User: The target is a bacterial HMA domain-containing protein: MEKITVKIEGMMCGMCEAHINDVIRRIYPKAKKLVVSRKRNEAAFVSDEPVDEETLRKSIAETGYTFVSYASEPYEKKGLFG

The starting antibody Fv is: VH: QVQLVQSGAEVKKPGASVKVSCRASGYTFTDHDISWVRQAPGQGLEWMGWIFARDDDTDYSQKLQGRVTMTTDTSTNTVYMELRTLQSDDTAVYYCARGPFLGPGAKPEYYEFVWGQGTTVTVSS VL: DVVMTQSPLSLPVTLGQPASISCRSSQSLSSSYGLYAFNWFQQGPGQSPRRLIYKVSNRDSGVPDRFSGSGSGTDFTLKISRVEAEDVGVYYCMQSLNGAWTFGGGTKVEIK

Predicted structure:
């Protein structure tokens, strides 16, 4: 599994977070532990499936929020954030 | 019409708590944050925090972190703000306010910035 | 955190004359879509605040066209082209970047 972290600017309200959540869920419906946070300027999730940075970048850019950066790292720790 | 109607004035002693309600109408309650803003006599506006009614996520000002709690009741479209361990300098008018959503797909009804009528809280011995 | 610095704090004006209020933020308020998290509010005596201007320069519904907003980055201005008696009150700038609100200290407009 991979943990994906995307840094996003321009989220000023709860509906902004919900919109990004819906975009990511539409692309990766099996994404686990999806959290979108205006406080941290980020969206993070865990995926069993390959994640394409370009697809995420394009989809987030189309929403009107600013895609800043992308990171992917291995994720295997059971019991860490369930 | 978007409306925010707040509970009535409160008089409290130092060390007590106050819980102010804000009943929302005229919009989809779970689509918007509600913020609380207070104003001490003769002073400016001070933001206290927001709550997002969809999931009850909150953010509180650093000054009030640990003393303030915001909750919702989606069955009555009501937000509550509780301020604990009151001191005399908590004497203020407390407003709830709904800020806009201006992002992609925003509807005209989301543009409005609406304030409640204010609730006077007086903290005195 | 963002600090909003308003000037002047008190603004006595003559009816029919222009007024200008400045607000400076400690960090830039621009977004890549040109949407600014910058607003102006008016508060009459004994009243709740109301928004006058959103996204730097857009007048809210029912706001007379004698009110105009301008600015970019860190420097913002509210202008009243001809002050009327109903314009008495305190004016606040406000930023909402990242969802937390910060108000300026206020500018009290009064007729001299």
């Amino acid at each position: 599994m991979e943990k994906i972290t995307v840094k996003i600017e321009g989220m000023m309200c709860g509906m902004c977070e919900a919109h990004i959540n819906d975009v990511i869920r539409r692309i990766y419906p099996k994404a686990k532990k999806l959290v979108v946070s205006r406080k941290r300027n980020e969206a993070a999730f865990v995926s069993d499936e390959p994640v394409d940075e370009e697809t995420l970048r394009k989809s987030i850019a189309e929403t009107g929020y600013t895609f800043v950066s992308y990171a992917s790292e291995p994720y295997e720790k059971k019991g860490l954030f369930g | 019409q978007v409306q925010l109607v707040q509970s009535g004035a409160e008089v409290k002693k130092p060390g007590a708590s106050v819980k102010v309600s804000c009943r929302a109408s005229g919009y989809t309650f779970t689509d918007h944050d509600i913020s609380w803003v207070r104003q001490a006599p003769g002073q400016g506006l001070e933001w206290m925090g927001w709550i997002f009614a969809r999931d009850d996520d909150t953010d509180y000002s650093q000054k009030l972190q640990g003393r303030v709690t915001m909750t919702t009741d989606t069955s009555t479209n009501t937000v509550y703000m509780e301020l604990r361990t009151l001191q005399s300098d908590d004497t203020a008018v407390y407003y709830c306010a709904r800020g806009p959503f201006l992002g992609p797909g925003a509807k005209p009804e989301y543009y409005e910035f609406v304030w409640g009528q204010g609730t006077t809280v007086t903290v005195s011995s | 955190d963002v600090v909003m610095t308003q000037s002047p704090l008190s603004l006595p004006v003559t009816l029919g004359q222009p007024a200008s209020i400045s607000c400076r933020s400690s960090q830039s308020l621009s977004s890549s879509y040109g949407l600014y998290a910058f607003n102006w509010f008016q508060q009459g005596p004994g009243q709740s605040p109301r928004r006058l201007i959103y996204k730097v320069s857009n007048r809210d519904s029912g706001v007379p066209d004698r009110f105009s907003g301008s600015g970019s980055g860190t420097d913002f201005t509210l202008k009243i082209s001809r002050v009327e008696a109903e314009d008495v009150g305190v004016y606040y700038c406000m930023q909402s970047l990242n969802g937390a609100w910060t108000f300026g200290g206020g500018t009290k407009v009064e007729i001299k």

Every structure and binding outcome here is predicted, not measured.

With residues numbered sequentially along each chain, what does VL Gly99→Thr do?

Advisor: Predicted binding is essentially unchanged. Glycine in this CDR-L3 position only grazes target Met12 and Arg38. Threonine rests against that arginine with no evident benefit, so the starting design remains the parent.

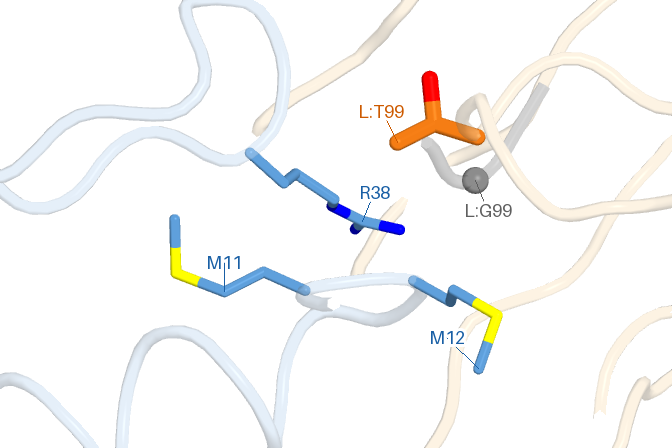
VL Gly99→Thr near target Met11, Met12 and Arg38, with the old residue gray, the new one orange and the target blue. Dashes in these pictures mark polar contacts in a single prediction; the text goes by what most predictions agree on, which may be fewer bonds.

User: What about VH Trp50→Tyr, Phe101→Asp and Gly103→Phe, with VL Tyr33→Gln?

Advisor: Predicted binding is improved, and this variant becomes the parent. VH Trp50 lies against target Arg38 and Lys39, whereas tyrosine hydrogen-bonds to the arginine. In CDR-H3, Asp101 keeps target Cys13 but gives up Met15 and Cys16, while VH Phe103 picks up that methionine. VL Gln33 only brushes target Gly64, and VL Leu97 and Asn98 now engage target Gly10. No single mutation can take the credit.

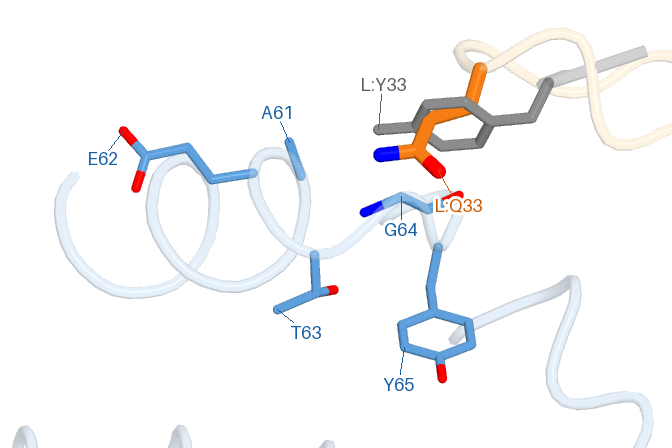
VL Tyr33→Gln beside target Thr63, Gly64 and Tyr65.

User: How do VL Ser32→Thr, Ser96→Arg, Leu97→Phe and Asn98→Ser fare?

Advisor: They reduce predicted binding. VL Arg96 hydrogen-bonds to the backbone of target Met12 but brings positive charge near target Arg38. The hold of VL 97 and 98 on target Glu9 and Gly10 disappears, as does VH Asp33's hydrogen bond to target Gly14, probably outweighing the gain.

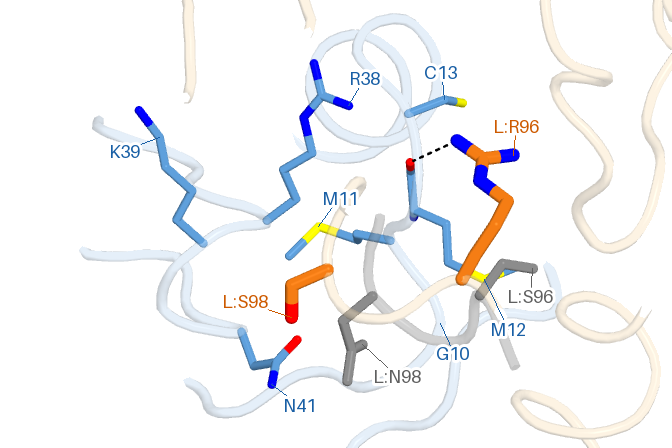
VL Asn98→Ser and Ser96→Arg with target Gly10, Met12, Arg38 and Asn41.

User: And VH Asp31→His and Tyr50→Trp, with VL Ser96→Arg and Leu97→Gln?

Advisor: Predicted binding is reduced. VL Arg96 again bonds to target Met12, but VH Trp50 lacks the tyrosine's hydrogen bond to target Arg38, and VL Gln97 and Asn98 let go of target Gly10. Either loss could contribute.

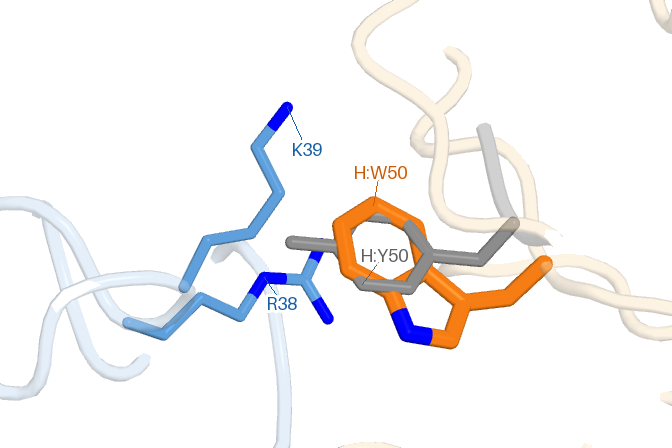
VH Tyr50→Trp beside target Arg38 and Lys39.

User: What happens with VH Tyr50→Ala and Asp59→Ser, plus VL Ser96→Leu and Asn98→Arg?

Advisor: This variant also has reduced predicted binding. VH Ala50 no longer reaches target Arg38, and VH Ser59 only skims target Lys39. VL Leu96 gains contact with target Met12, and VL Arg98 with target Lys39, but the hydrogen bond to target Gly10 is gone. The new packing apparently cannot compensate.

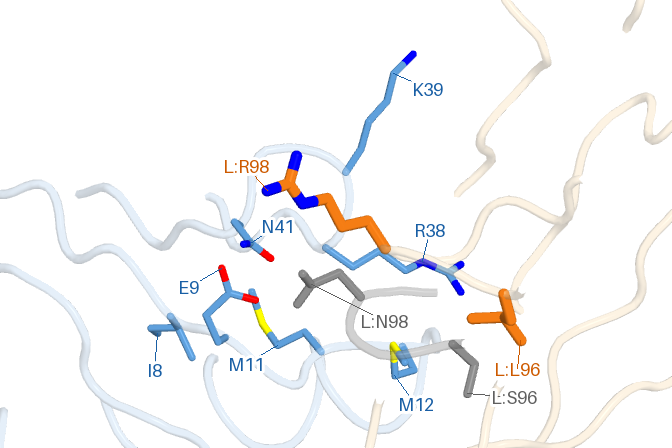
VL Asn98→Arg and Ser96→Leu with target Met12, Lys39 and Asn41.

User: What about VH Phe52→Tyr, Asp57→Glu and Pro104→Ala, with VL Ser32→Asn?

Advisor: Predicted binding is greatly reduced, and no reliable complex emerges. In the parent, VH Phe52 covers target Gly14 and Met15, VH Asp57 pairs with target Lys39, and VH Pro104 meets target His19, Thr63 and Tyr65. An added hydroxyl or a looser CDR-H3 might spoil that fit, but the cause is unresolved.

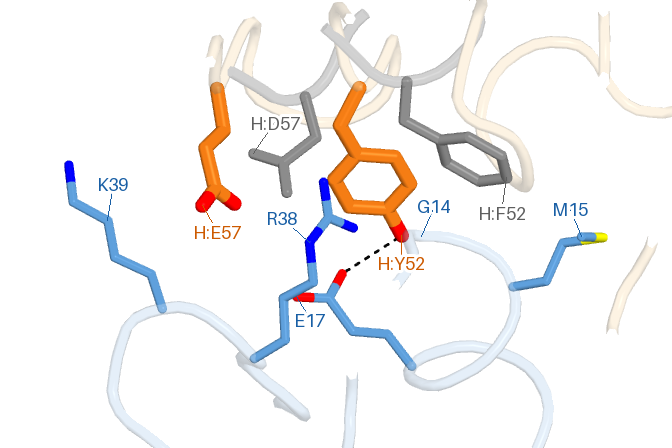
VH Phe52→Tyr and Asp57→Glu with target Gly14, Met15, Glu17 and Lys39.

User: What does VH Asp55→Tyr do alone?

Advisor: It improves predicted binding and is carried forward. Aspartate here in CDR-H2 makes no lasting contact, while tyrosine lies against target Glu17, Ala18 and Asn21. The ring probably helps by covering this helical surface, and removing a negative charge near the glutamate may help too. Elsewhere, VH Asp57 gains a salt bridge to target Arg38, while CDR-L3 loosens from target Gly10.

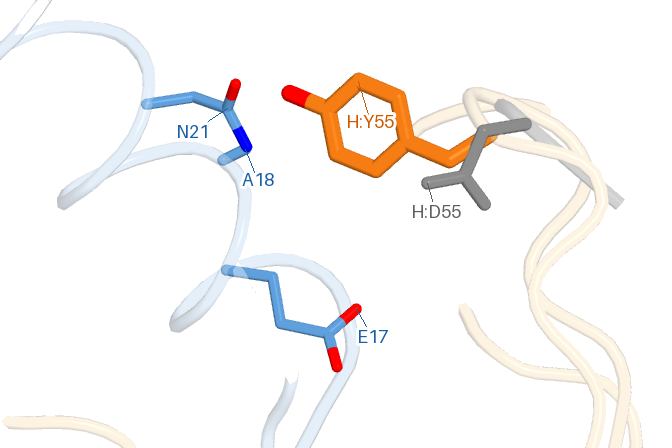
VH Asp55→Tyr with target Glu17, Ala18 and Asn21, the old binder laid onto the new pose.

User: And VH Asp101→Val?

Advisor: Predicted binding is reduced. The residue trades target Cys13 for Met15, a reasonable partner for valine. However, VH Arg54 leaves target Ala18, VH Pro104 leaves target Tyr65, and VL Ser31 leaves target Met12. Other contacts form in their place, so there is no clear explanation.

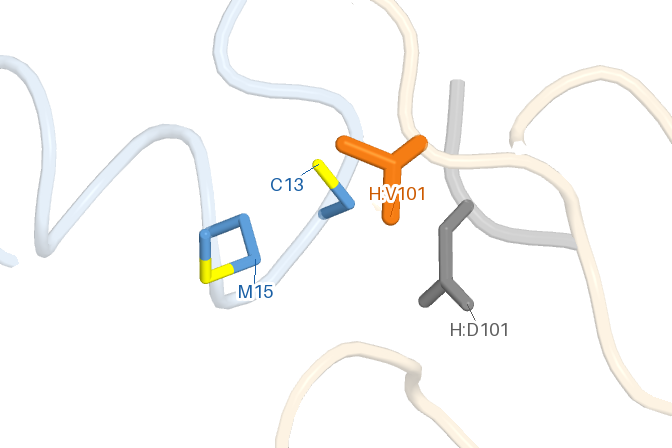
VH Asp101→Val beside target Cys13 and Met15.

User: How about VH Asp33→Asn, Tyr55→Phe and Phe103→Ile, with VL Gln33→Ile?

Advisor: Predicted binding is sharply reduced, leaving the antibody's placement uncertain. The parent's VH Asp33 hydrogen-bonds to the backbone of target Gly14 and forms a salt bridge with target Arg38, which neutral asparagine cannot make. Losing the VH Phe103 ring from target Cys13, Met15 and His19 may also matter.

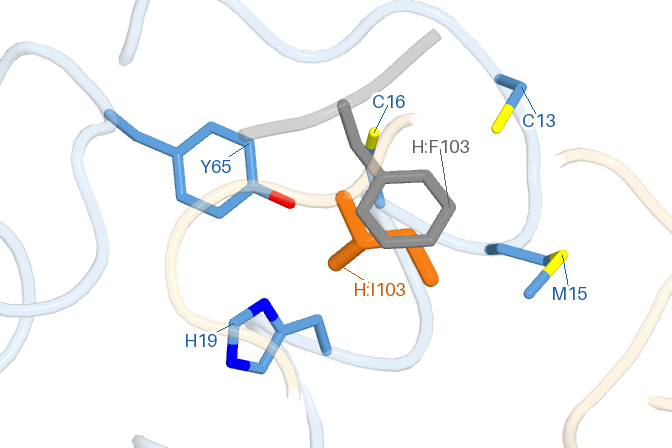
VH Phe103→Ile with target Cys13, Met15 and His19.

User: What comes of VH Asp33→Arg, Pro104→Ala and Tyr110→Met, with VL Gly99→Pro?

Advisor: The result is greatly reduced predicted binding, without a dependable pose. VH Arg33 would face target Arg38 with the same charge. VL Gly99 shares a backbone hydrogen bond with target Met12 in this parent, which proline, being rigid and lacking an amide hydrogen, might disrupt.

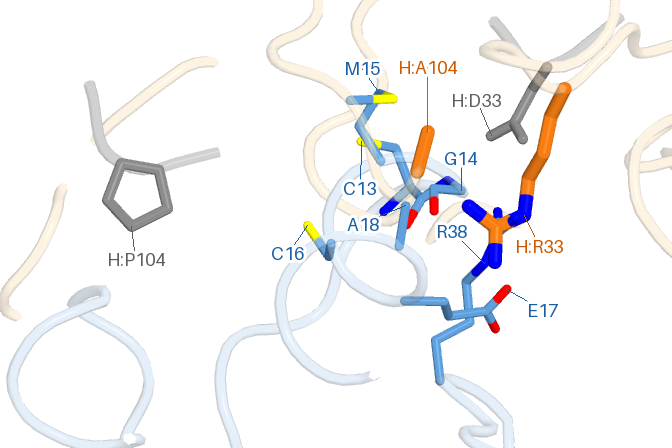
VH Asp33→Arg and Pro104→Ala laid onto the parent's pose, with target Gly14, Met15 and Arg38.

User: And VH Asp33→Tyr by itself?

Advisor: Predicted binding is greatly reduced, and the antibody cannot be placed with confidence. This mutation isolates the CDR-H1 position. A small carboxylate appears suited to linking target Gly14 and Arg38, whereas tyrosine removes the charge and may crowd the site.

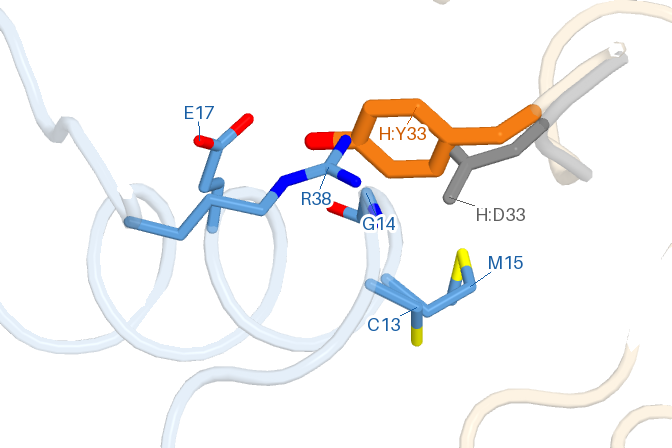
VH Asp33→Tyr laid onto the parent's pose, with target Cys13, Gly14 and Arg38.

User: What about VH Asp33→Pro, Phe52→Ile and Leu102→Pro, with VL Gln33→Tyr?

Advisor: Again predicted binding is much reduced, with no trustworthy arrangement. Removing VH Asp33 might suffice, but the variant also alters the side chains through which VH Phe52 meets target Gly14 and Met15, VH Leu102 meets target Met12, and VL Gln33 meets target Gly10.

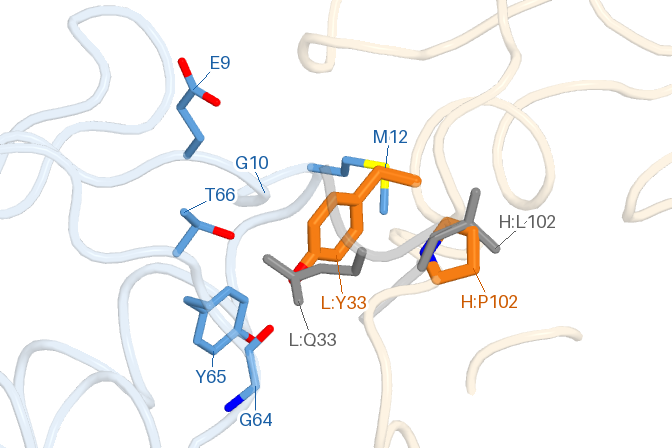
VL Gln33→Tyr and VH Leu102→Pro laid onto the parent's pose, with target Gly10, Met12 and Gly64.

User: How do VH Asp33→Asn, Tyr50→Arg, Tyr55→Arg and Asp101→Asn fare?

Advisor: They strongly reduce predicted binding, and the new contacts cannot be read reliably. In the parent, VH Asp33 and Tyr50 both bond to target Arg38. Removing acids and adding arginines probably makes this surface inhospitable to its positive charge.

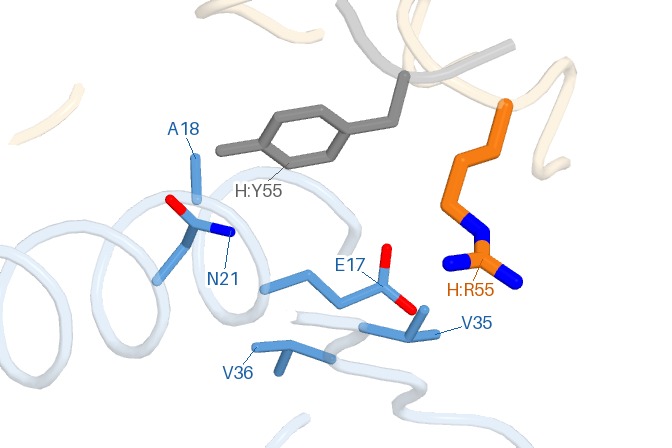
VH Tyr55→Arg with target Glu17, Ala18 and Asn21.

User: What does VL Tyr36→Lys do?

Advisor: It leaves predicted binding about unchanged, so the parent stays. Neither side chain makes a persistent target contact from this CDR-L1 position, which may explain why such different chemistry is tolerated.

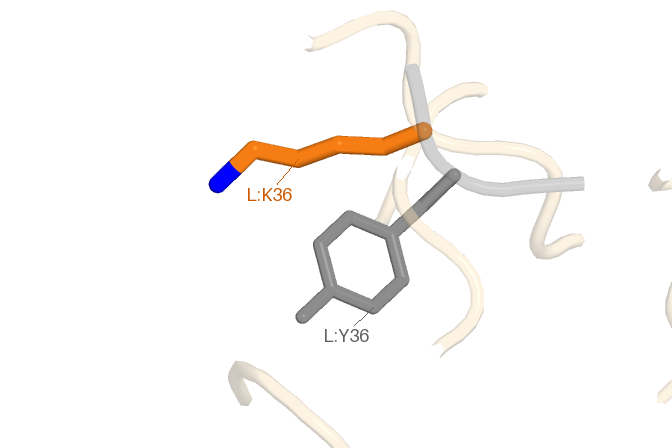
VL Tyr36→Lys, with no target residue close enough to be drawn.

User: What happens with VH Tyr50→Trp, Pro104→Gly and Tyr110→Val, plus VL Ser31→Trp?

Advisor: Predicted binding is sharply reduced, and no convincing complex forms. In the parent, VH Tyr50 hydrogen-bonds to target Arg38, VH Pro104 rests on target Gly64 and Tyr65, and VL Ser31 sits against target Met12. Losing the hydroxyl at VH 50, loosening CDR-H3 with glycine or crowding that methionine with a bulky ring could each contribute.

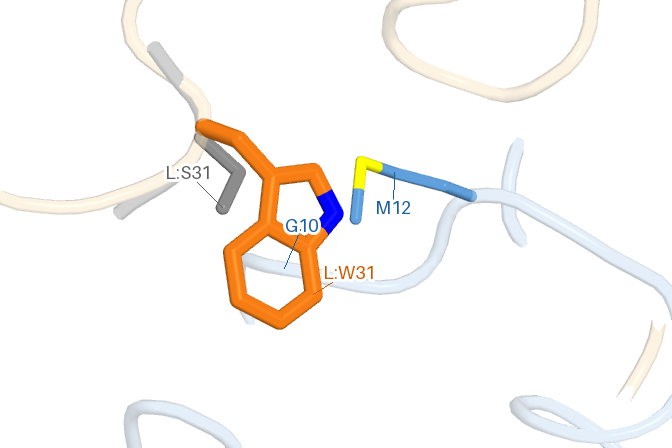
VL Ser31→Trp laid onto the parent's pose, with target Gly10 and Met12.

User: And VH His32→Phe, Asp57→Glu and Asp101→Val, with VL Tyr36→Lys?

Advisor: Predicted binding is improved, making this the new parent. VH Val101 now touches both target Cys13 and Met15. VH Glu57 keeps the salt bridge to target Arg38, still near the like-charged target Glu17, and the VH Thr58 backbone gains a hydrogen bond to target Lys39. VH Phe32 stays off the target, and VL Lys36 scarcely reaches it. Alone, the valine is unfavorable and the lysine has little effect, so context seems to matter.

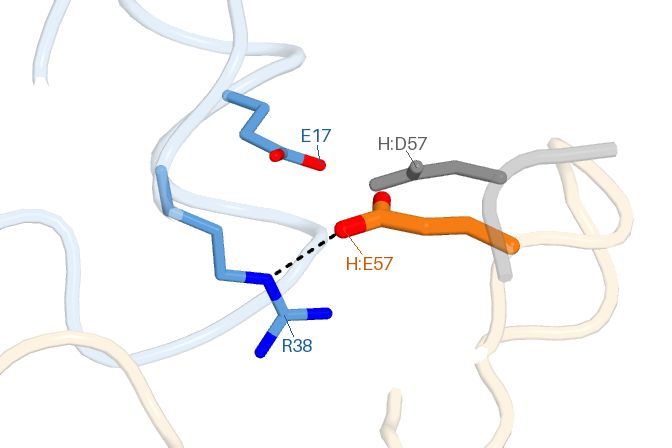
VH Asp57→Glu beside target Glu17 and Arg38.

User: What about VH Tyr50→Arg and Phe103→Tyr, with VL Ser96→Ala and Leu97→Phe?

Advisor: Predicted binding is greatly reduced. VH Arg50 replaces a hydrogen bond to target Arg38 with a like charge, making repulsion a likely contributor. VH Asp33 also slips off target Cys13, and VH Thr58 loses its bond to target Lys39. VH Tyr103 adds contact with target Met15 and VH Asp59 pairs with target Lys39, apparently to little avail.

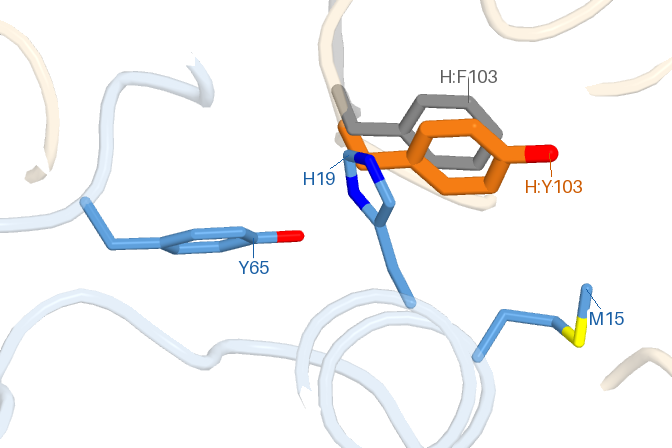
VH Phe103→Tyr with target Met15, His19 and Tyr65.

User: Which design is best overall?

Advisor: It carries VH Phe32, Tyr50, Tyr55, Glu57, Val101 and Phe103, with VL Gln33 and Lys36. Predicted binding is greatly improved over the start, with moderate confidence in the modelled interface.

Its sequence is: VH: QVQLVQSGAEVKKPGASVKVSCRASGYTFTDFDISWVRQAPGQGLEWMGYIFARYDETDYSQKLQGRVTMTTDTSTNTVYMELRTLQSDDTAVYYCARGPVLFPGAKPEYYEFVWGQGTTVTVSS VL: DVVMTQSPLSLPVTLGQPASISCRSSQSLSSSQGLKAFNWFQQGPGQSPRRLIYKVSNRDSGVPDRFSGSGSGTDFTLKISRVEAEDVGVYYCMQSLNGAWTFGGGTKVEIK

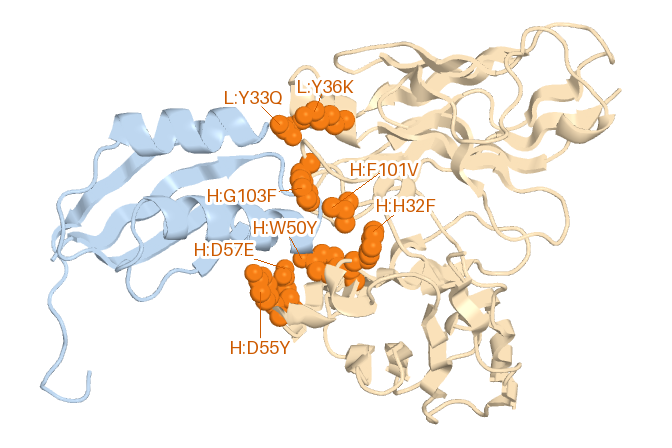
The final complex, target pale blue and binder pale orange, with side chains that differ from the start as orange spheres.

User: What does this target want from a binder?

Advisor: The predictions favor acids and hydrogen-bond partners around target Arg38 and Lys39: VH Asp33, Tyr50, Glu57 and Asp59. Among these, the evidence is strongest for Asp33, which also holds the backbone of target Gly14.

They also favor aromatic and nonpolar cover from target Cys13 to His19, supplied by VH Phe52, Tyr55, Val101 and Phe103. Only Tyr55 shows a benefit on its own, and Val101 depends on its context. At the edge, VH Pro104 rests on target Thr63, while the polar VL Gln33 and Asn98 hydrogen-bond to target Gly64 and Asn41, respectively.

The predictions disfavor replacing VH Asp33. From combined mutations only, they also argue against positive charge near target Arg38, replacing VH Phe52 or Pro104, and remodelling VL 96 to 98.